# A helical minibinder against a deazaflavin-dependent oxidoreductase

## The starting interface

The starting design is a 64-residue minibinder that lays its second helix across the target, a nitroreductase family deazaflavin-dependent oxidoreductase from Alphaproteobacteria. All structures and binding effects described here are computed, not measured.

Target sequence: MAETSKVQPVTGTDLTLKGEEHVRVYRETNGETGHIWNGVTTLLLTFTGRKSGQQRTIAIIYTQVGDSPVIIASKGGWPTHPQWYLNLLENPDCEVQIKDRVFKARARTAESPEREAIWAECVKNWPNYDVYQSRTDRQIPVVVLDPV

Starting binder: QQHLTEEERQERLRRLRQLLRDLDAWYREMKAKAPDDEANDYNDYYYFVNRDRLQQMIAEAERQ

Predicted structure:
Amino acid sequence: MAETSKVQPVTGTDLTLKGEEHVRVYRETNGETGHIWNGVTTLLLTFTGRKSGQQRTIAIIYTQVGDSPVIIASKGGWPTHPQWYLNLLENPDCEVQIKDRVFKARARTAESPEREAIWAECVKNWPNYDVYQSRTDRQIPVVVLDPV
Amino acid sequence: QQHLTEEERQERLRRLRQLLRDLDAWYREMKAKAPDDEANDYNDYYYFVNRDRLQQMIAEAERQ
């Protein structure tokens, strides 16, 4: 679907695109389907599973901050970190796909005061991050994917 | 953006609420079938994001 605006109303198709199907369709179409998802942008993150040693790919919401996409380890406000974040802590080397652009990156967790500035940008993109933070005592990590 | 008649608004609310019920059913099924924590993380991510979006759309439609 060709759009002149960044944000479009969420469709029924977007609401059913989940999990491995999102990754598959994103790859097959270079993000023509899947990059705009539920009214926000997503990227594909490929990382090494810390237990298996195998590469894994997820589709996840990102916010572009300068040259680096940023992803949020919110897990909807759940009290424990998502497994992908634990994997990136063990091996921060990863691969990012945004539309047809594929590049290697190194993940880092933003620390204060950078964290707060980036969090504010992410909230402009997906305001629910503030709700997620309110649900947990865990400081939700802000993960910057610096291209290498 | 078009303003909806009351009938159109109620139909939109019915559709959105049905999508939310479908999402809840999908989530229960996927949690029951998840083979590991990473699959659970994927299911949680998709559930919470979609649920939050549907709730936002429902709240917007209720205000119109």

Near the beginning of helix 2, binder Glu38 and Asp41 form salt bridges with target Arg56 and Lys75, respectively. In the middle, binder Tyr45, Tyr46 and Val49 gather around target Trp37. Farther along, binder Asp52 hydrogen-bonds to target Asn128 and Tyr132. Helix 1 rests Leu23 and Trp26 against target Lys18.

Each variant is made from, and compared with, the working design, meaning the best one so far. Substitutions always refer to the binder.

## Helix 2 and its flanking contacts

The first variant combines E38N and Y42N and is predicted to strengthen binding. Binder Asn38 gives up the glutamate's salt bridge but still lies against target Arg56 and Gln83 and hydrogen-bonds to Asn87. A turn along the helix, Asn42 only grazes target Gly19 and Ile58, whereas the tyrosine leaned on Ile58. Smaller side chains may let the helix settle more comfortably, although neither substitution can be credited alone. Both enter the working design.

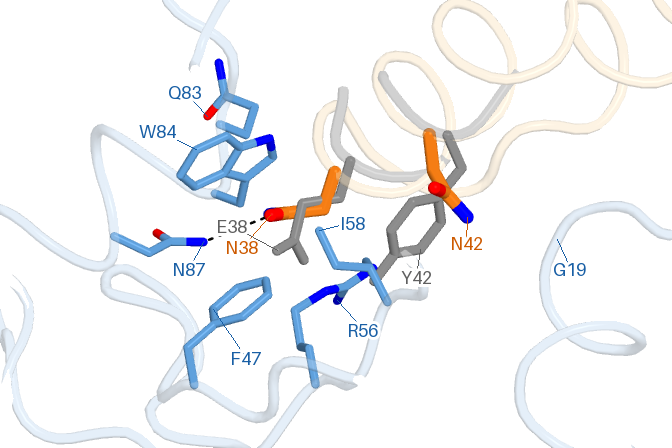
E38N and Y42N near target Arg56, Ile58, Gln83 and Asn87, with old side chains gray, new ones orange and target residues blue. The close-ups each come from a single predicted structure, whose polar contacts are dashed; the text follows the consensus of the predictions, so the two can differ.

Together, W26Q, A39E and M57R are expected to reduce affinity. In helix 1, Gln26 retains little of the tryptophan's contact with target Lys18. In helix 2, Glu39 finds no lasting partner, and Arg57 merely brushes target Pro9 where methionine touched Val10. Binder Asp36 also loses a salt bridge to target Arg56, and binder Asn38 its bond to Asn87. The loss of nonpolar packing plausibly contributes, and the variant is dropped.

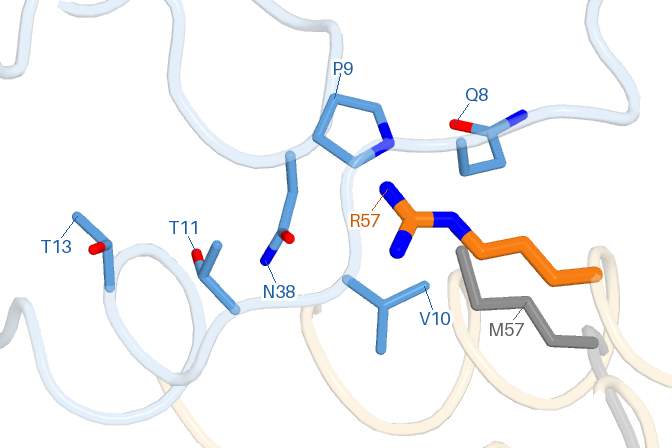
M57R beside target Pro9 and Val10.

With L19F, N38D and L54V, predicted binding is essentially unchanged. Phe19 in helix 1 touches target Leu15 as leucine did, while the shorter Val54 in helix 2 no longer reaches it. Asp38, similar in shape to asparagine, keeps the bond to target Asn87 and adds a salt bridge with Arg56. Gains and losses may cancel, and the working design stays as it is.

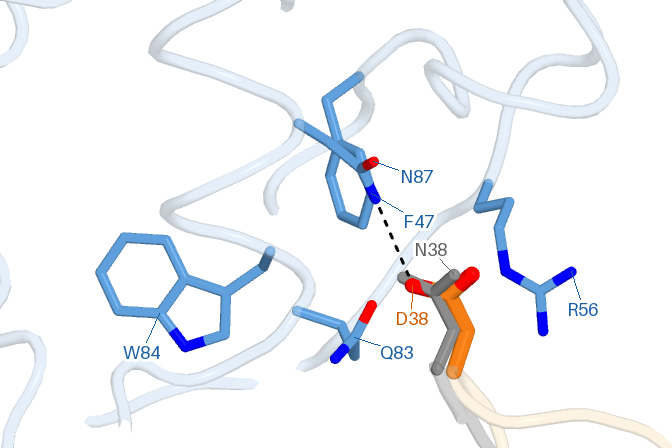
N38D among target Arg56, Gln83 and Asn87.

## The middle of helix 2 and the target's loops

The pair Q18K and Y46F is predicted to weaken binding. Binder position 18, in helix 1, has no steady target contact before or after. Tyr46 hydrogen-bonded to target His22, which phenylalanine cannot do without a hydroxyl. The binder shifts, Phe46 lies against target Leu15, Leu17, Lys18 and Trp37, and binder Asp41 loses its salt bridge to Lys75. A polar group at position 46 may be useful, though the substitutions are not tested separately. Neither is kept.

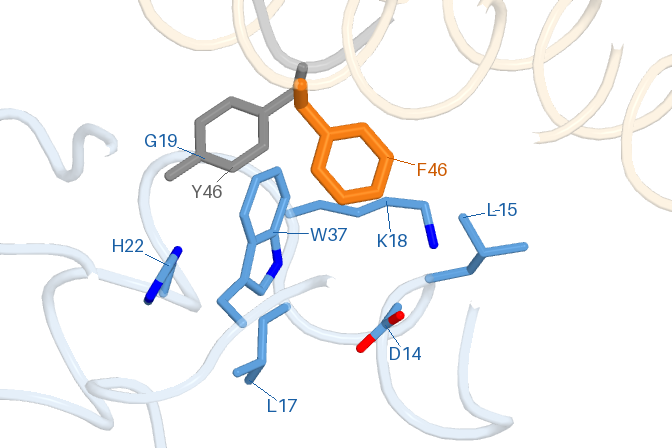
Y46F near target Leu15, Leu17, Lys18, His22 and Trp37.

Combining Q18E, L23K and R53N leaves expected affinity about the same. Glu18 stays clear of the target. Lys23 replaces leucine's packing with hydrogen bonds to the backbone of target Leu15 and Thr16, but brings a positive charge close to target Lys18. Late in helix 2, Asn53 keeps the arginine's contact with target Asn38, hydrogen-bonds to it and touches Trp126. Repulsion may offset the new bonds, and the variant is not adopted.

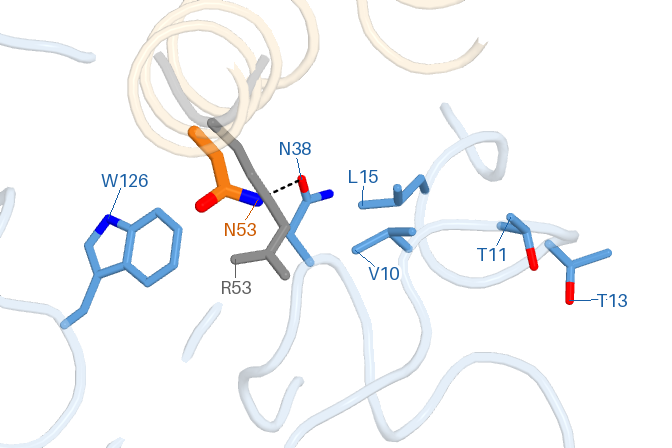
R53N beside target Asn38 and Trp126.

The variant carrying D44Y, Y46T and N50S is expected to enhance affinity. Binder Asp44 had no stable partner, whereas Tyr44 lies against target Lys75, whose long side chain suits an aromatic face. Thr46 gives up the tyrosine's bond to target His22 but stays against Lys18 and Trp37 and bonds to the backbone of Gly19. Ser50 preserves the bond to target Asn38.

The binder shifts, and its Asp36 and Asp41 lose their salt bridges, with Asp41 gaining a bond to the backbone of target Trp84. Threonine, unlike phenylalanine, still offers a hydroxyl at position 46, which may help, but the credit belongs to the set. All three substitutions are carried forward.

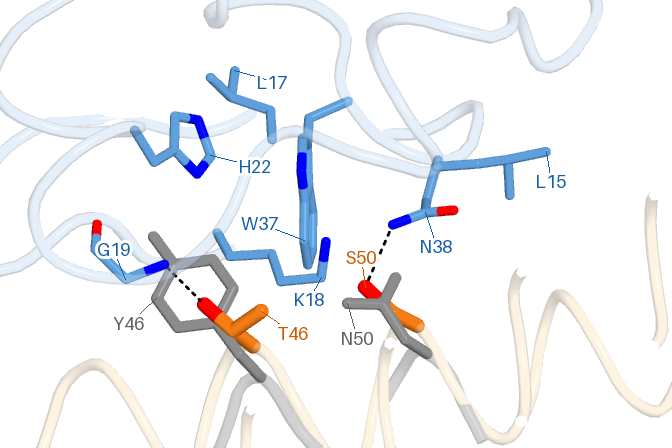
Y46T and N50S near target Lys18, Gly19, Trp37 and Asn38.

Introducing D41T, V49M and R53H is predicted to weaken binding greatly. Binder Asp41 bonded to the backbone of target Gln83 and Trp84, Val49 fitted against Trp37, Ile61 and Trp126, and Arg53 bonded to the backbone of target Asn38. The variant has no reliable modelled position, so its new contacts cannot be read. Disturbing both ends of the contact surface at once may be too much, and it is discarded.

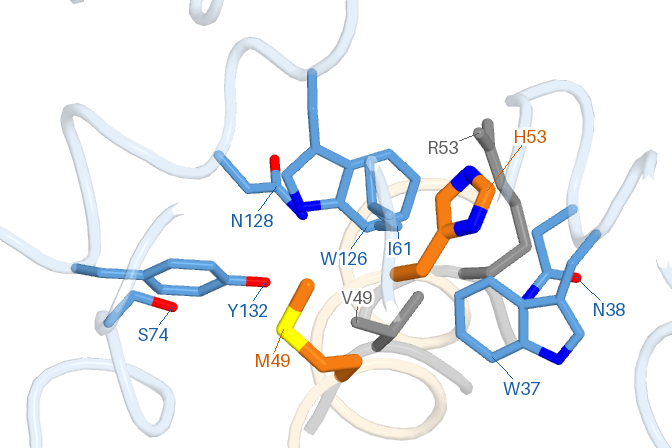
V49M and R53H with target Trp37, Asn38, Ile61 and Trp126.

On its own, N43Y is predicted to strengthen binding greatly. Binder Asn43 hardly reached target Gly19, but Tyr43 extends to Glu20, packing against it and forming a hydrogen bond. Tyrosine's length and hydroxyl appear well suited to this acidic neighbor. The binder shifts again: Asp36 and Asp41 recover their salt bridges to target Arg56 and Lys75, Asp41 leaves Trp84, and Phe48 meets target Tyr132. The benefit may therefore reflect both the new contact and better seating. Tyr43 joins the working design.

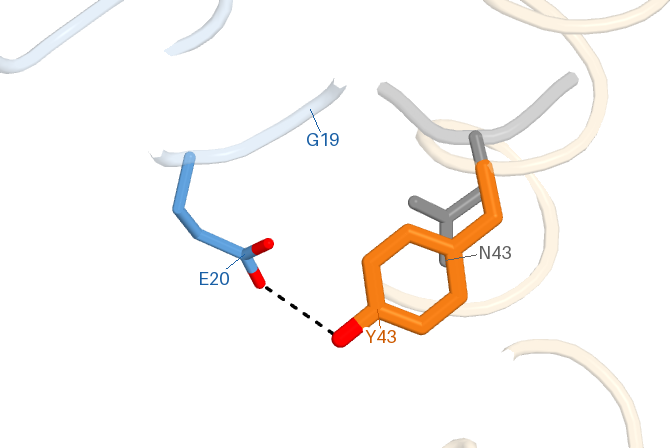
N43Y beside target Gly19 and Glu20.

## Helix 1 and the ends of helix 2

A large reduction in affinity is expected from R12V, D37S and N38Q. Binder position 12, in helix 1, makes no steady contact either way. At the start of helix 2, Ser37 keeps only a trace of the aspartate's contact with target Gln83. The longer Gln38 loses target Arg56 and Asn87, just skimming Arg50, Lys51 and Gln83. The binder's Asp36 salt bridge and Tyr43 contact with target Glu20 also disappear, suggesting that this end of the helix has loosened. The variant is set aside.

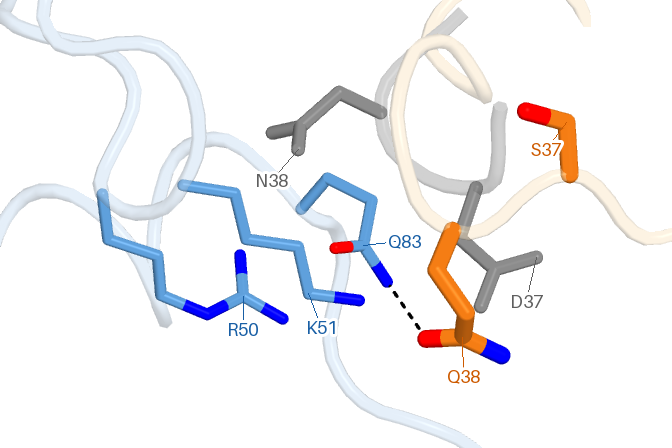
N38Q and D37S near target Arg50, Lys51 and Gln83, with the old binder laid onto the new pose.

L4W, W26I and R53L together are predicted to weaken binding sharply. Binder Leu4, in a loop, had no regular partner, but Trp26 rested on target Lys18, and Arg53 touched target Trp126 and bonded to the backbone of target Asn38. A leucine side chain cannot make that bond. No dependable placement emerges for the variant, so the cause remains uncertain, and the substitutions are not retained.

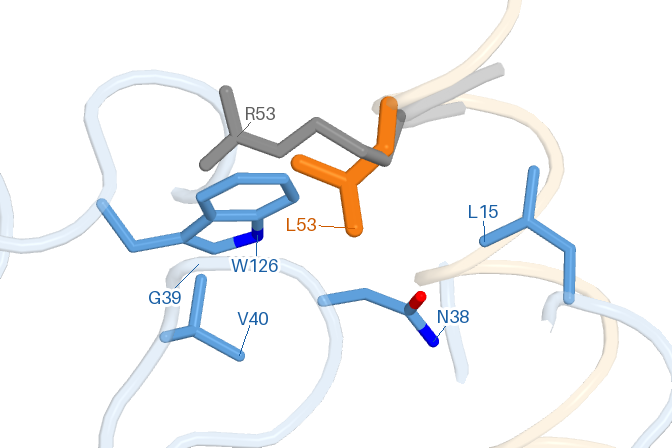
R53L with target Asn38 and Trp126.

## Helix 2 beside the target's Lys75 and Gln83

Pairing D41H with V49T is expected to reduce affinity substantially. Binder His41 abandons the aspartate's partners, target Lys75 and Gln83, to lie against Ile58, Ile60 and Trp84 and bond to the backbone of Ala59. Thr49 stays against target Trp37 and Trp126 but loses Ile61 and target Asn38, and binder Tyr43 leaves Glu20. A ring at 41 may misplace the helix, while a hydroxyl at 49 may suit its largely nonpolar surroundings poorly. The working design is unchanged.

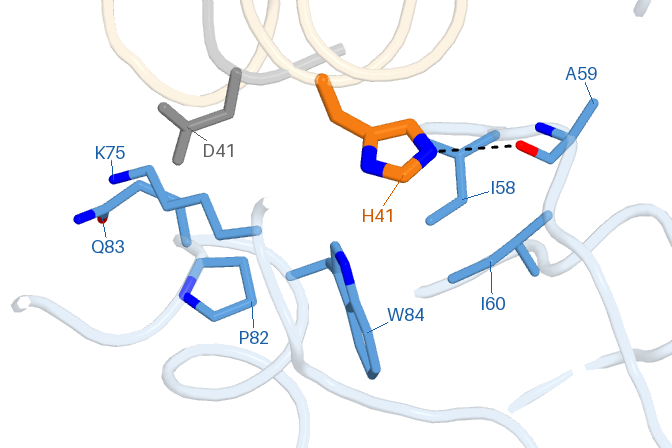
D41H among target Ile58, Ala59, Ile60, Lys75, Gln83 and Trp84.

For D41Y, N42M and D52V, the prediction is much weaker binding. The substitutions remove the acid that paired with target Lys75, enlarge the residue beside Ile58, and take away the side chain that bonded to Asn128 and Tyr132. Losing polar anchors at both ends is a possible explanation, but no trustworthy pose is available to check it. The variant goes no further.

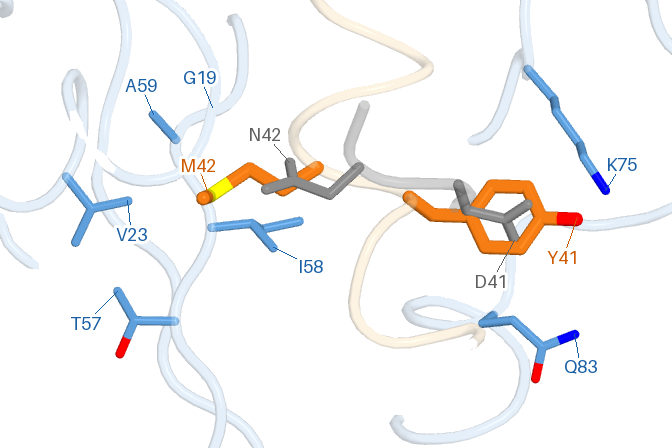
D41Y and N42M near target Ile58, Lys75 and Gln83, with the variant laid onto the earlier design's pose.

The combination of N38F and Y45F is predicted to weaken binding markedly. Phe38 packs against target Phe47, Arg56 and Ile58 but gives up the asparagine's bond to Asn87. Phe45 remains against target Trp37 and Ile60 and adds packing on Ala59 and Ile61, yet lacks the hydroxyl that bonded to the Ile61 backbone. Nonpolar contact apparently fails to repay these hydrogen bonds, and neither substitution is kept.

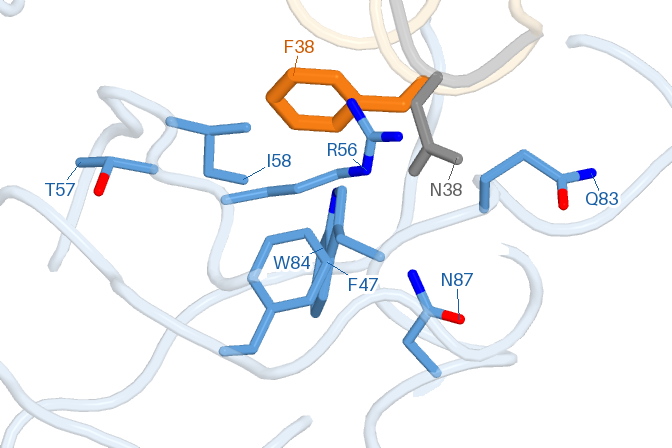
N38F among target Phe47, Arg56, Ile58 and Asn87.

The single substitution D41E is expected to reduce affinity greatly. Glutamate keeps the charge and adds just one methylene, yet it misses target Lys75, bonding instead to the backbone of Gln83 and Trp84. The binder shifts, breaking the links from its Asp36 to target Arg56, its Asn38 to Asn87 and its Tyr43 to Glu20. An earlier variant improved despite losing the Lys75 salt bridge, so the wider displacement seems the better explanation. Asp41 stays.

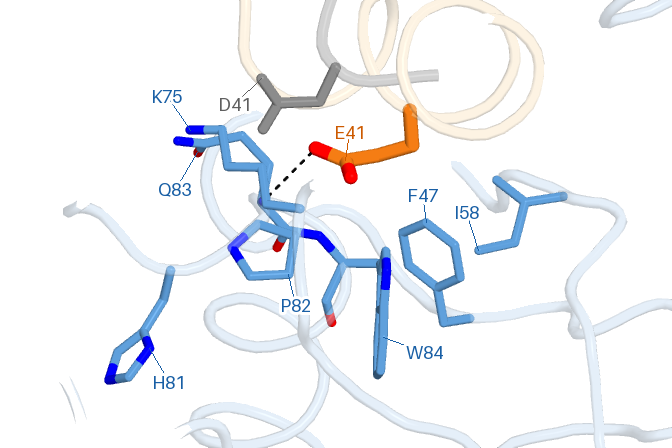
D41E near target Lys75, Gln83 and Trp84.

Much lower affinity is expected with N38R and D52A. Arg38 would bring a positive charge toward target Arg56; in the model it loses both that residue and Asn87 and scarcely meets Gln83. Ala52 still touches target Trp126 but cannot bond to Asn128 or Tyr132. The binder moves, and its Asp36 and Asp41 salt bridges break. Either substitution could be responsible, and both are left out.

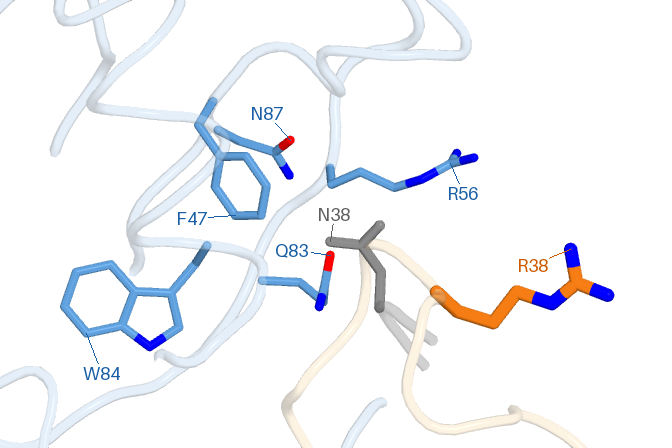
N38R near target Arg56, Gln83 and Asn87.

N38E with D41N is predicted to weaken binding considerably. Glu38 leaves target Arg56 and Gln83 for hydrogen bonds along Arg50, Lys51 and Ser52, with its backbone now bonding to Asn87. Neutral Asn41 keeps the bond to the backbone of target Gln83 but cannot form the Lys75 salt bridge. In the shifted pose, binder Asp36 switches from target Arg56 to Lys75, and binder Tyr43 loses its bond to Glu20. The new bonds seem to come at the expense of a better arrangement, and the variant is not taken up.

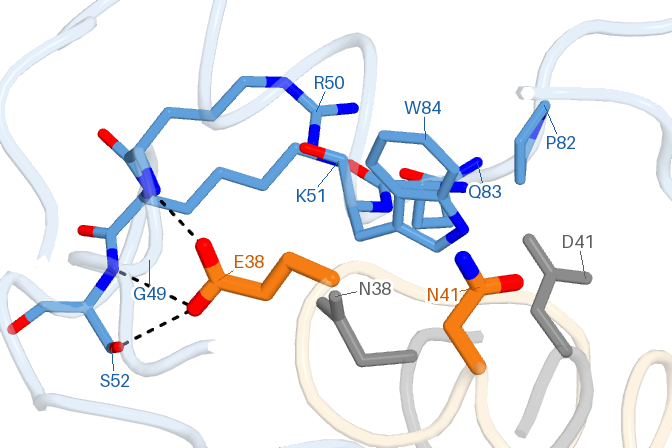
N38E and D41N near target Arg50, Lys51, Ser52 and Gln83.

## The whole interface

The best design overall carries E38N, Y42N, N43Y, D44Y, Y46T and N50S. It is predicted to bind much more strongly than the starting design, with a confidently modelled interface.

Final binder: QQHLTEEERQERLRRLRQLLRDLDAWYREMKAKAPDDNANDNYYYTYFVSRDRLQQMIAEAERQ

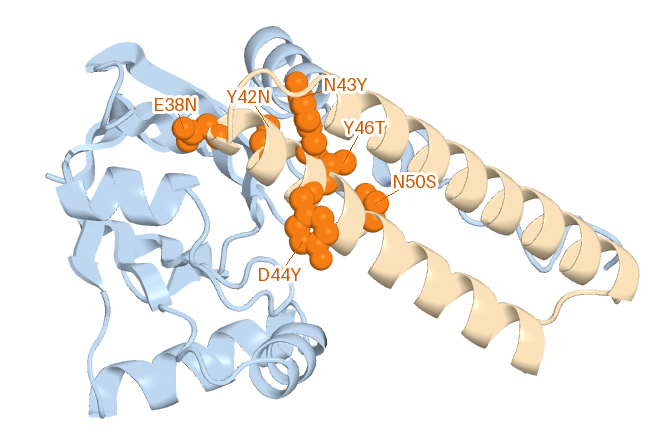
The final complex, with the target pale blue, the binder pale orange and side chains that differ from the start as orange spheres.

The predictions favor a binder whose second helix combines a packed center with well-placed polar groups. The clearest preferences come from single substitutions: tyrosine at binder position 43, reaching target Glu20, and aspartate over glutamate at 41, between target Lys75 and Gln83.

Evidence from combined substitutions is less direct. It favors a short polar residue, asparagine or aspartate, at binder position 38 beside target Arg56 and Asn87, along with small polar residues at 42, 46 and 50 and an aromatic ring at 44 against target Lys75. It also supports keeping binder Tyr45 for the backbone of target Ile61, Val49 for Trp37 and Trp126, and Asp52 for Asn128 and Tyr132. At the edges, it favors the binder's Trp26 against target Lys18 and a hydrogen-bonding side chain at 53 beside target Asn38.

The predictions argue against longer or bulkier residues at binder positions 38 and 41, against trading the hydrogen bonds of Tyr45 or Asp52 for nonpolar contact, and against changes that pull Tyr43 away from target Glu20.